The target is a DUF2384 domain-containing protein from Xanthomonadales.

Target sequence: MNAILNHDYATQFLEDLREPGAAYFSPSAFSSILHISAQRLAELAKVHRTTTTRSPDAEKLQDFLRGAATILAIAVELSGGDRQRAVFWFRNVPLLELDGRTAEQLVADGAAEGVRDYLINLSAGATG

Starting nanobody, numbered sequentially along its chain: EVQLVESGGGLVQAGGSLRLSCAASGSLSGALQVGWYRQAPGKQRVVVASIKNSGSIAYSNSVKGRFTISRDNAKNTVYLQMNSLKPEDTAVYYCWLQDPSLEIYWGQGTQVTVSS

This is the structural model for those sequences.
């Protein structure tokens, strides 16, 4: 990672998304920060709509949440801690090199690594 | 804090060409990327072309081979050369810039109308 990433913003962001007292991410915290319904979150994670409440630690749901958290944490660092700007980018900004898909769509399709590489390359060009 | 002003739009016949310009108030070299979006009537705004700070260029499939993005750092200006224009290219074209904090700045847009 180059020097423009500040782990303090990412660390606090990720902690705020964790289920209190648990090692897994809170689906309700994700719904809140993304401003989406539990049903929409389930659609993105490709799980049944009741999974977010009945089985919040389900591995398929957590796979999506981890991918999203990773990408959002990088975006939060780049934005200087502005979570709303990071979320706006995640949900709305098409990534031309990735077929014009948003980061949200790509993470939902299992392509979080490609989005991470995109962000690293984008930010590395700014430094040098 | 960056202001972007587009120009060069207009009415043109199918098969024709236009060159769009975008003058930036700040340095382009400080941006992560600069580029062009377009918004056709009743449609969502879609990205057309971008230049990254690294120099890497990308185009949407609908314009590859017909449009060329470039920049002139001395003039702080981004260009979009549009050749072989089609009626489906009719849209408001917006210059945009993404700064290192992911903030996006937009111009006011310039209308391009391609008549059949």
């Amino acid at each position: 990672m180059n020097a423009i990433l500040n782990h303090d913003y990412a660390t606090q962001f990720l902690e705020d998304l964790r289920e209190p007292g648990a090692a897994y991410f809170s689906p309700s915290a994700f719904s809140s920060i993304l401003h989406i319904s539990a049903q929409r979150l389930a659609e993105l994670a490709k799980v049944h709509r009741t999974t977010t409440t009945r089985s919040p630690d389900a591995e398929k749901l957590q796979d999506f949440l981890r991918g999203a958290a990773t990408i959002l944490a990088i975006a939060v660092e780049l934005s200087g801690g502005d979570r709303q700007r990071a979320v706006f980018w995640f949900r709305n900004v098409p990534l031309l090199e990735l077929d014009g898909r948003t980061a949200e769509q790509l993470v939902a399709d299992g392509a979080a690594e490609g989005v991470r590489d995109y962000l690293i390359n984008l930010s590395a060009g700014a430094t040098g | 804090e960056v202001q972007l002003v587009e120009s060069g739009g207009g009415l043109v016949q199918a098969g024709g060409s236009l060159r769009l310009s975008c003058a930036a108030s700040g340095s382009l070299s400080g941006a992560l990327q600069v580029g062009w979006y377009r918004q056709a009537p009743g449609k969502q705004r879609v990205v057309v072309a971008s230049i990254k700070n690294s120099g890497s260029i990308a185009y949407s499939n609908s314009v590859k081979g017909r449009f060329t993005i470039s920049r002139d750092n001395a003039k702080n200006t981004v260009y979009l050369q549009m050749n072989s224009l089609k009626p489906e290219d009719t849209a408001v074209y917006y210059c945009w810039l993404q700064d290192p904090s992911l903030e996006i700045y937009w111009g006011q847009g310039t209308q391009v109308t391609v008549s059949s």

All structures and binding outcomes here are computed predictions, not measurements.

Is the I104Q variant a stronger binder than the starting design?

Prediction: Yes, far stronger, and the change is kept. In the binder's CDR3, Ile104 rests against target Val93, whereas glutamine only grazes target Phe88 and Val93. The position may suit a polar side chain, though these lighter contacts do not explain the gain.

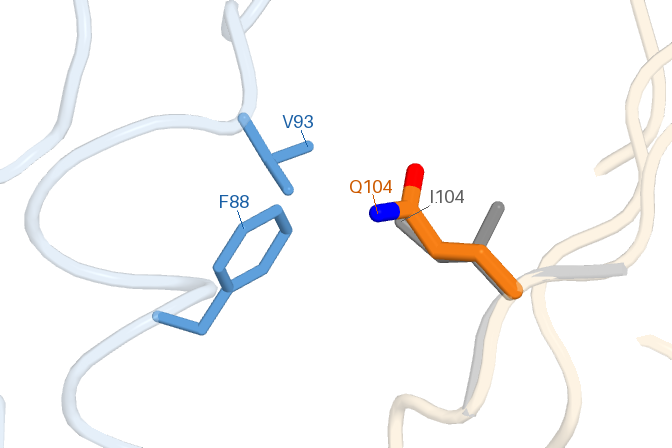
I104Q beside target Phe88 and Val93, with the old side chain gray, the new one orange and target residues blue. Each close-up shows one of several predicted models, with close polar atoms joined by dashes; some don't hold up in repeat predictions, and the text doesn't count them.

Does N53A/Y59K/L102I weaken or strengthen the binder's grip?

Prediction: It weakens it greatly. In the best design so far, binder Asn53 hydrogen-bonds to the backbone of target Gly125, Tyr59 brushes target Leu96, and Leu102 nestles among target Ala75, Leu78, Arg85 and Trp89. The variant cannot be placed reliably, and no single change can be blamed.

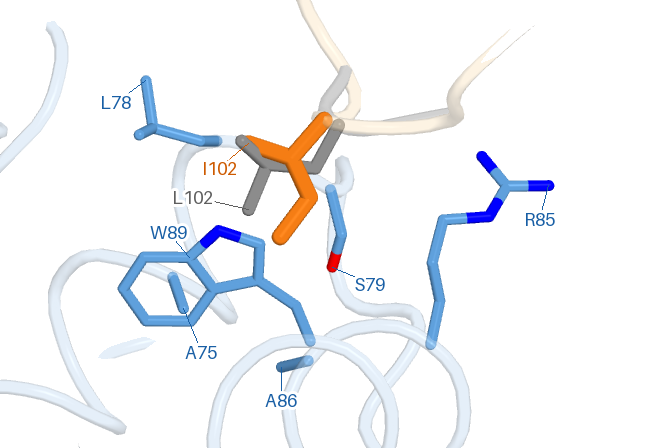
L102I among target Ala75, Leu78, Arg85 and Trp89.

Does S54N weaken binding?

Prediction: Yes, it does. Ser54, in the binder's CDR2, has no consistent target contact. Asparagine just reaches target Asn121, and binder Ser101 gains packing against target Ser79, so the contacts leave the decline unexplained.

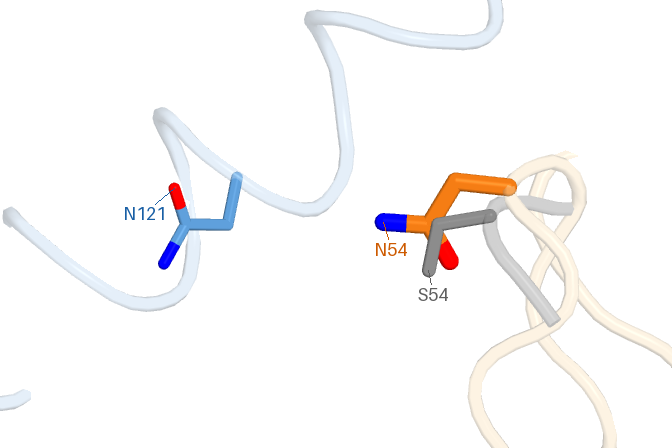
S54N near target Asn121.

Is the K52R variant a stronger binder than the best design so far?

Prediction: No, far weaker. Lys52 in CDR2 forms a salt bridge with target Glu97 and lies against target Tyr118 and Leu122. Arginine retains all of this and adds a hydrogen bond to target Asn121. Nothing in these contacts accounts for the loss, and an extra bond is evidently no guarantee of improvement.

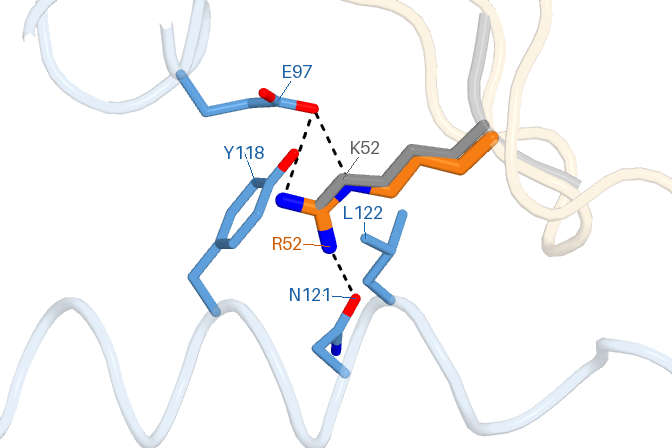
K52R with target Glu97, Tyr118, Asn121 and Leu122.

Does A58I loosen or tighten the binder's hold on the target?

Prediction: It loosens it sharply. Ala58 in CDR2 sits against target Leu96 and Glu97, and with isoleucine there is no dependable bound arrangement. A space that fits a methyl group may be too tight for a branched side chain.

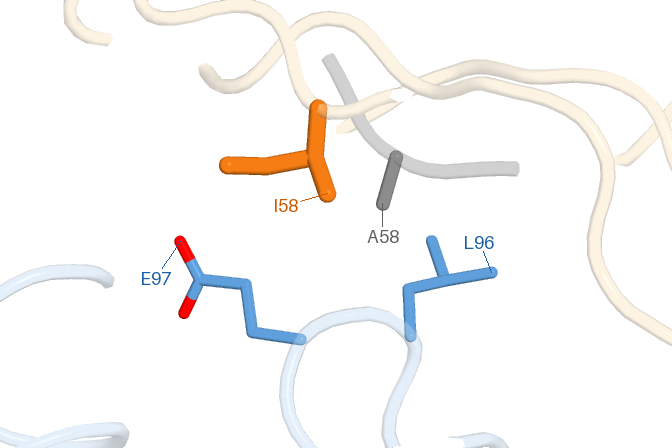
A58I beside target Leu96 and Glu97.

Does S50R/S101P/E103D weaken binding?

Prediction: Yes, severely. Binder Ser50 lightly touches target Leu96 and Glu97, while binder Ser101 and Glu103 hold target Arg85 through hydrogen bonds and a salt bridge, respectively. The variant's placement is uncertain. Arginine adds bulk, proline removes a hydroxyl and aspartate shortens the acid's reach, so any of them could contribute.

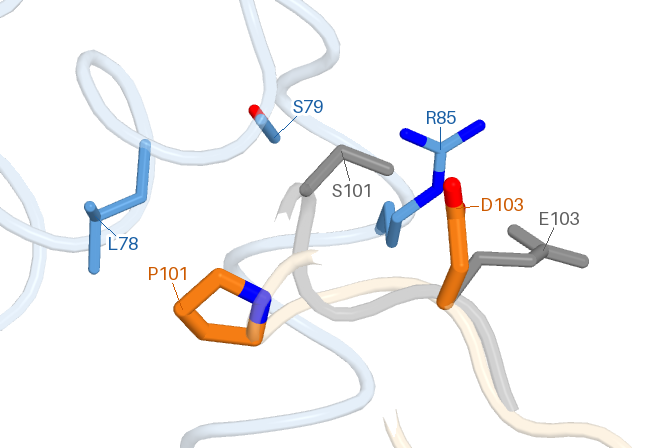
S101P and E103D near target Leu78, Ser79 and Arg85, with the variant laid onto the earlier design's pose.

Is the Q98N/E103Y/Q104M variant a stronger binder than the best design so far?

Prediction: No, much weaker. Before these CDR3 changes, Gln98 skims target Trp89, Val93 and Leu122, Glu103 pairs with target Arg85, and Gln104 grazes target Phe88 and Val93. Afterwards no convincing complex emerges. Tyrosine cannot form the salt bridge, but its effect cannot be separated from the other two changes.

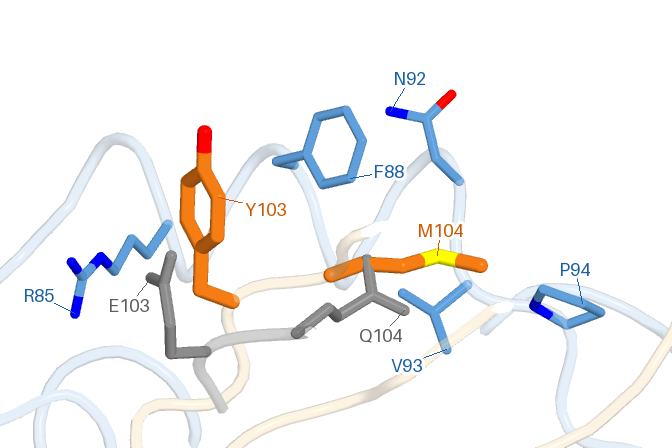
Q104M and E103Y with target Arg85, Phe88 and Val93.

Does A58P/Y59H/S101D weaken or strengthen the grip?

Prediction: It weakens it substantially. Binder Ala58 and Tyr59 both meet target Leu96, the latter faintly, and binder Ser101 hydrogen-bonds to target Arg85. The variant finds no clear position on the target. Proline might distort CDR2, although the other changes could matter as much.

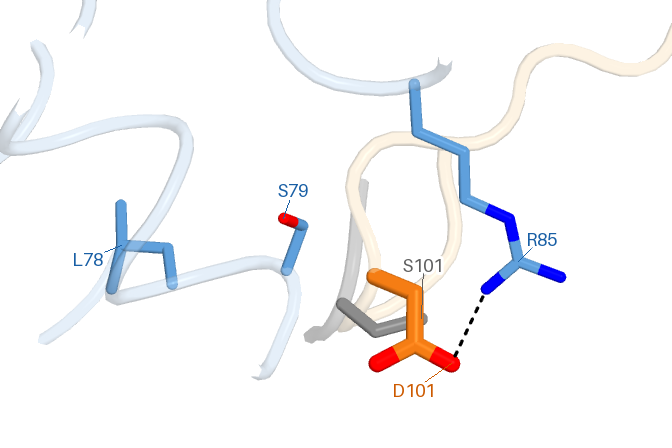
S101D near target Leu78, Ser79 and Arg85.

Does K52R/Y59I/E103Q weaken binding?

Prediction: No, it strengthens it, and all three changes join I104Q. Binder Arg52 keeps the salt bridge to target Glu97 and the contact with Leu122, but lacks lysine's packing against Tyr118. Binder Ile59 brushes target Leu96 as tyrosine did. Binder Gln103 stays against target Arg85, with a hydrogen bond replacing the salt bridge, and binder Gln104 settles onto target Val93. Since K52R alone fares badly, the benefit presumably comes from one or both of its companions, or from the combination.

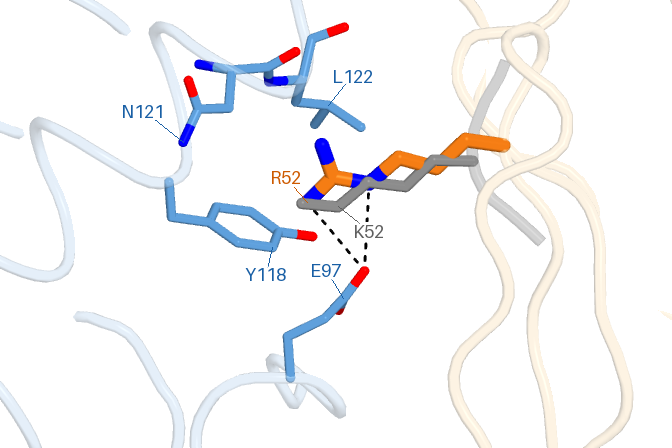
K52R amid target Glu97, Tyr118, Asn121 and Leu122.

Is the S101R variant a stronger binder than the best design so far?

Prediction: No, about equivalent, so serine stays. Binder Ser101 hydrogen-bonds to target Arg85. Arginine bonds to that residue through its own backbone, and also leans on target Ser79 and hydrogen-bonds to its backbone. The cost of ordering a long, flexible side chain may offset these additions.

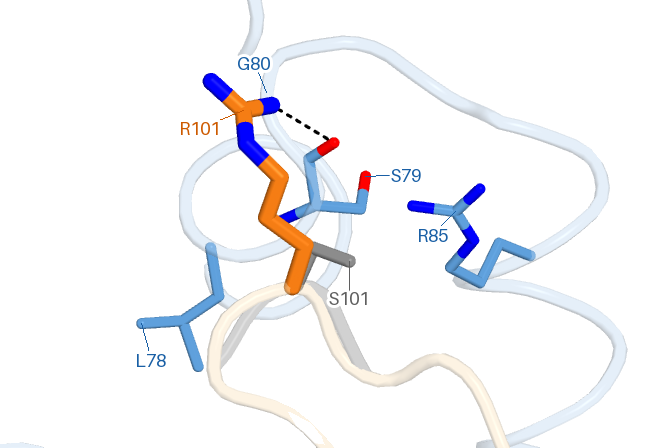
S101R with target Leu78, Ser79, Gly80 and Arg85.

Does A58Q loosen or tighten the binder's hold?

Prediction: It loosens it greatly. Binder Ala58 fits against target Leu96 and Glu97, but glutamine leaves the complex poorly defined. Polar and hydrophobic replacements now fare alike, which suggests that size is the problem.

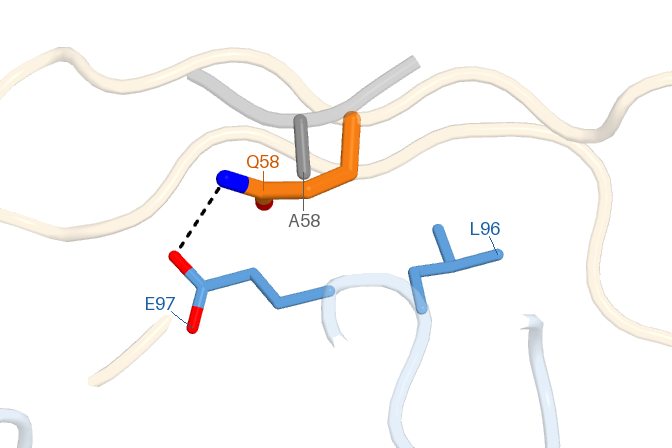
A58Q beside target Leu96 and Glu97.

Does S50R weaken binding?

Prediction: Yes, by a wide margin. Ser50 in CDR2 makes only glancing contact with target Leu96 and Glu97, and the arginine variant cannot be docked with confidence. Despite the nearby negative charge, there may be no room for so large a side chain.

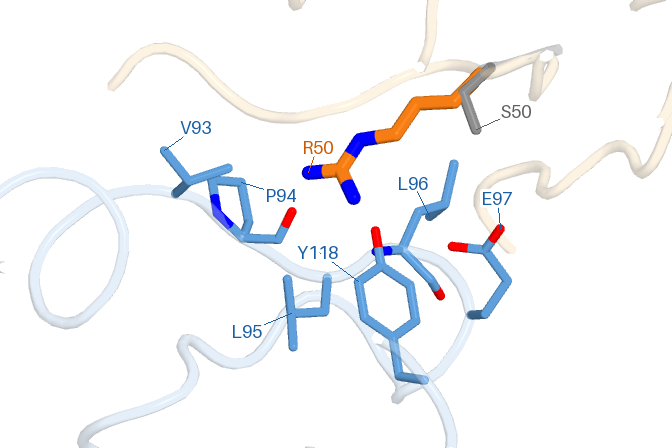
S50R near target Pro94, Leu96, Glu97 and Tyr118, with the variant laid onto the earlier design's pose.

Is the S54L/I59L/Q98N variant a stronger binder than the best design so far?

Prediction: No, far weaker. Binder Leu54 presses against target Gly125, which serine only grazed, and position 59 keeps its faint contact with target Leu96. Shortening binder Gln98 leaves a light touch on target Trp89 but loses those on Val93 and Leu122. Binder Asn53 also gains packing on target Gly125. The lost CDR3 contacts may matter, but the cause is not isolated.

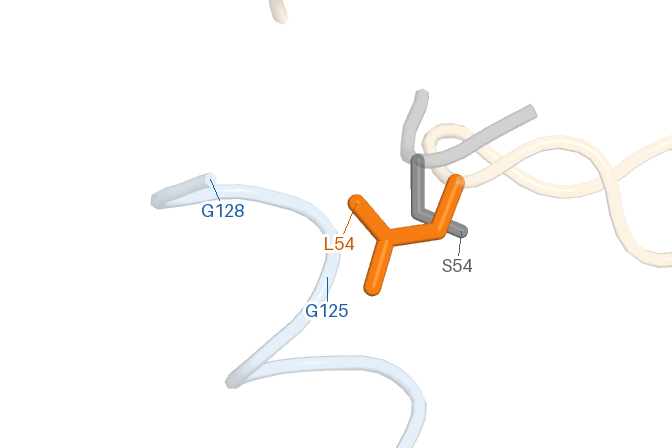
S54L near target Gly125 and Gly128.

Does R52S weaken or strengthen the grip?

Prediction: It weakens it sharply. Binder Arg52 forms a salt bridge with target Glu97 and rests on Leu122, whereas serine scarcely reaches target Leu96 and Glu97. Binder Gln104 also loses its packing against target Val93. Position 52 appears to need length and positive charge.

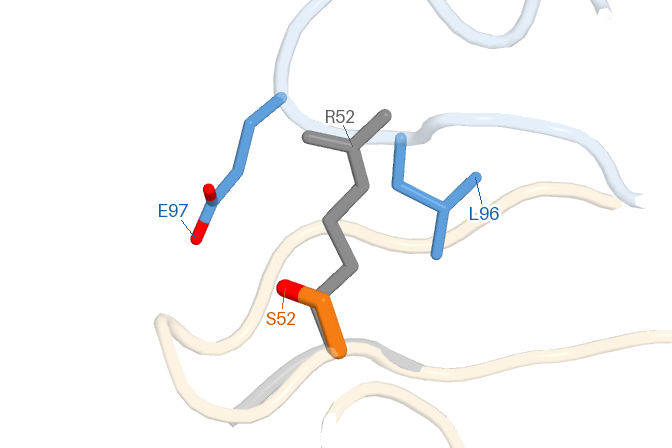
R52S beside target Leu96 and Glu97, with the old binder laid onto the new pose.

Does Q33L weaken binding?

Prediction: No, it strengthens it, and the change is kept. Gln33 in CDR1 hydrogen-bonds to target Tyr118, while leucine lies against target Leu122 instead. Covering this hydrophobic part of the helix may be worth more than a hydrogen bond that competes with water.

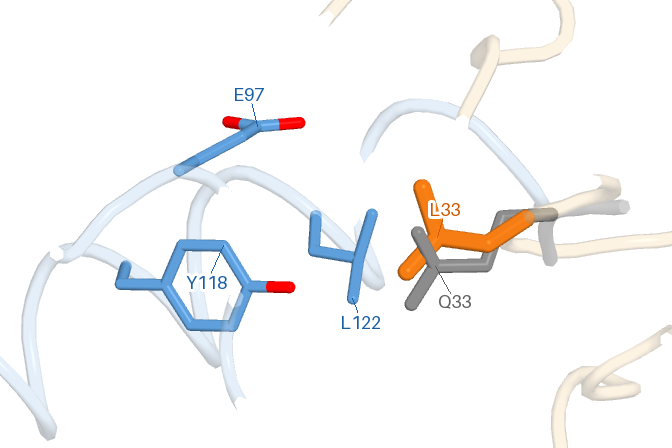
Q33L with target Glu97, Tyr118 and Leu122.

Is the Q104L variant a stronger binder than the best design so far?

Prediction: No, much weaker. Binder Gln104 rests on target Val93, and leucine moves to target Phe88. Glutamine thus outperforms both leucine and isoleucine, suggesting a preference for its polar, unbranched side chain that the hydrophobic neighbours do not explain.

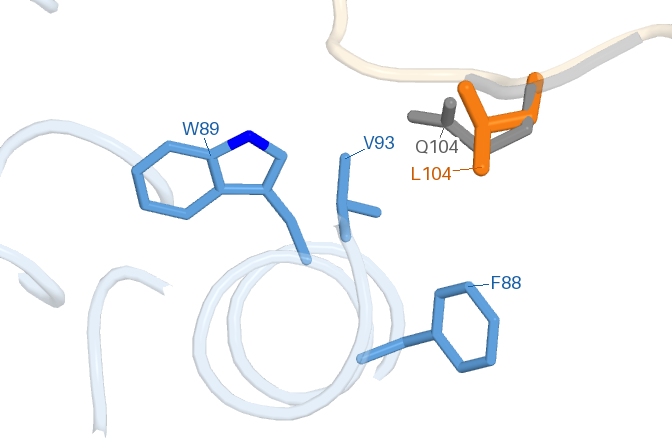
Q104L near target Phe88, Trp89 and Val93.

The best design overall carries Q33L/K52R/Y59I/E103Q/I104Q. It is predicted to bind far better than the starting design, and its interface is modelled with confidence.

Final sequence: EVQLVESGGGLVQAGGSLRLSCAASGSLSGALLVGWYRQAPGKQRVVVASIRNSGSIAISNSVKGRFTISRDNAKNTVYLQMNSLKPEDTAVYYCWLQDPSLQQYWGQGTQVTVSS

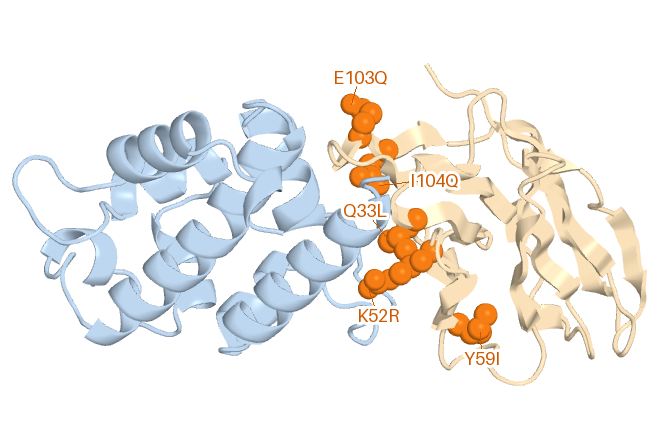
The whole final complex, with the target pale blue, the binder pale orange and side chains that differ from the start as orange spheres.

For this target, the predictions favor hydrophobic side chains on three patches. Binder Leu32 and Leu33 cover target Leu122, with Leu32 also reaching target Ala126. Framework Tyr37 and Val47, together with binder Ala58, meet the target loop from Pro94 to Glu97. Binder Leu102 sits among target Ala75, Leu78, Arg85 and Trp89. Of these binder positions, only 33 and 58 are tested individually.

Around those patches, the predictions favor a long, positive side chain at binder position 52 facing target Glu97, with arginine doing well only alongside Ile59 and Gln103. They also favor hydrogen-bonding partners for target Arg85 at binder positions 101 and 103, where a negative charge is not required, and glutamine at 104.

They argue against enlarging binder Ala58, placing arginine at 50, shrinking 52 to serine, putting asparagine at 54, or using leucine or isoleucine at 104.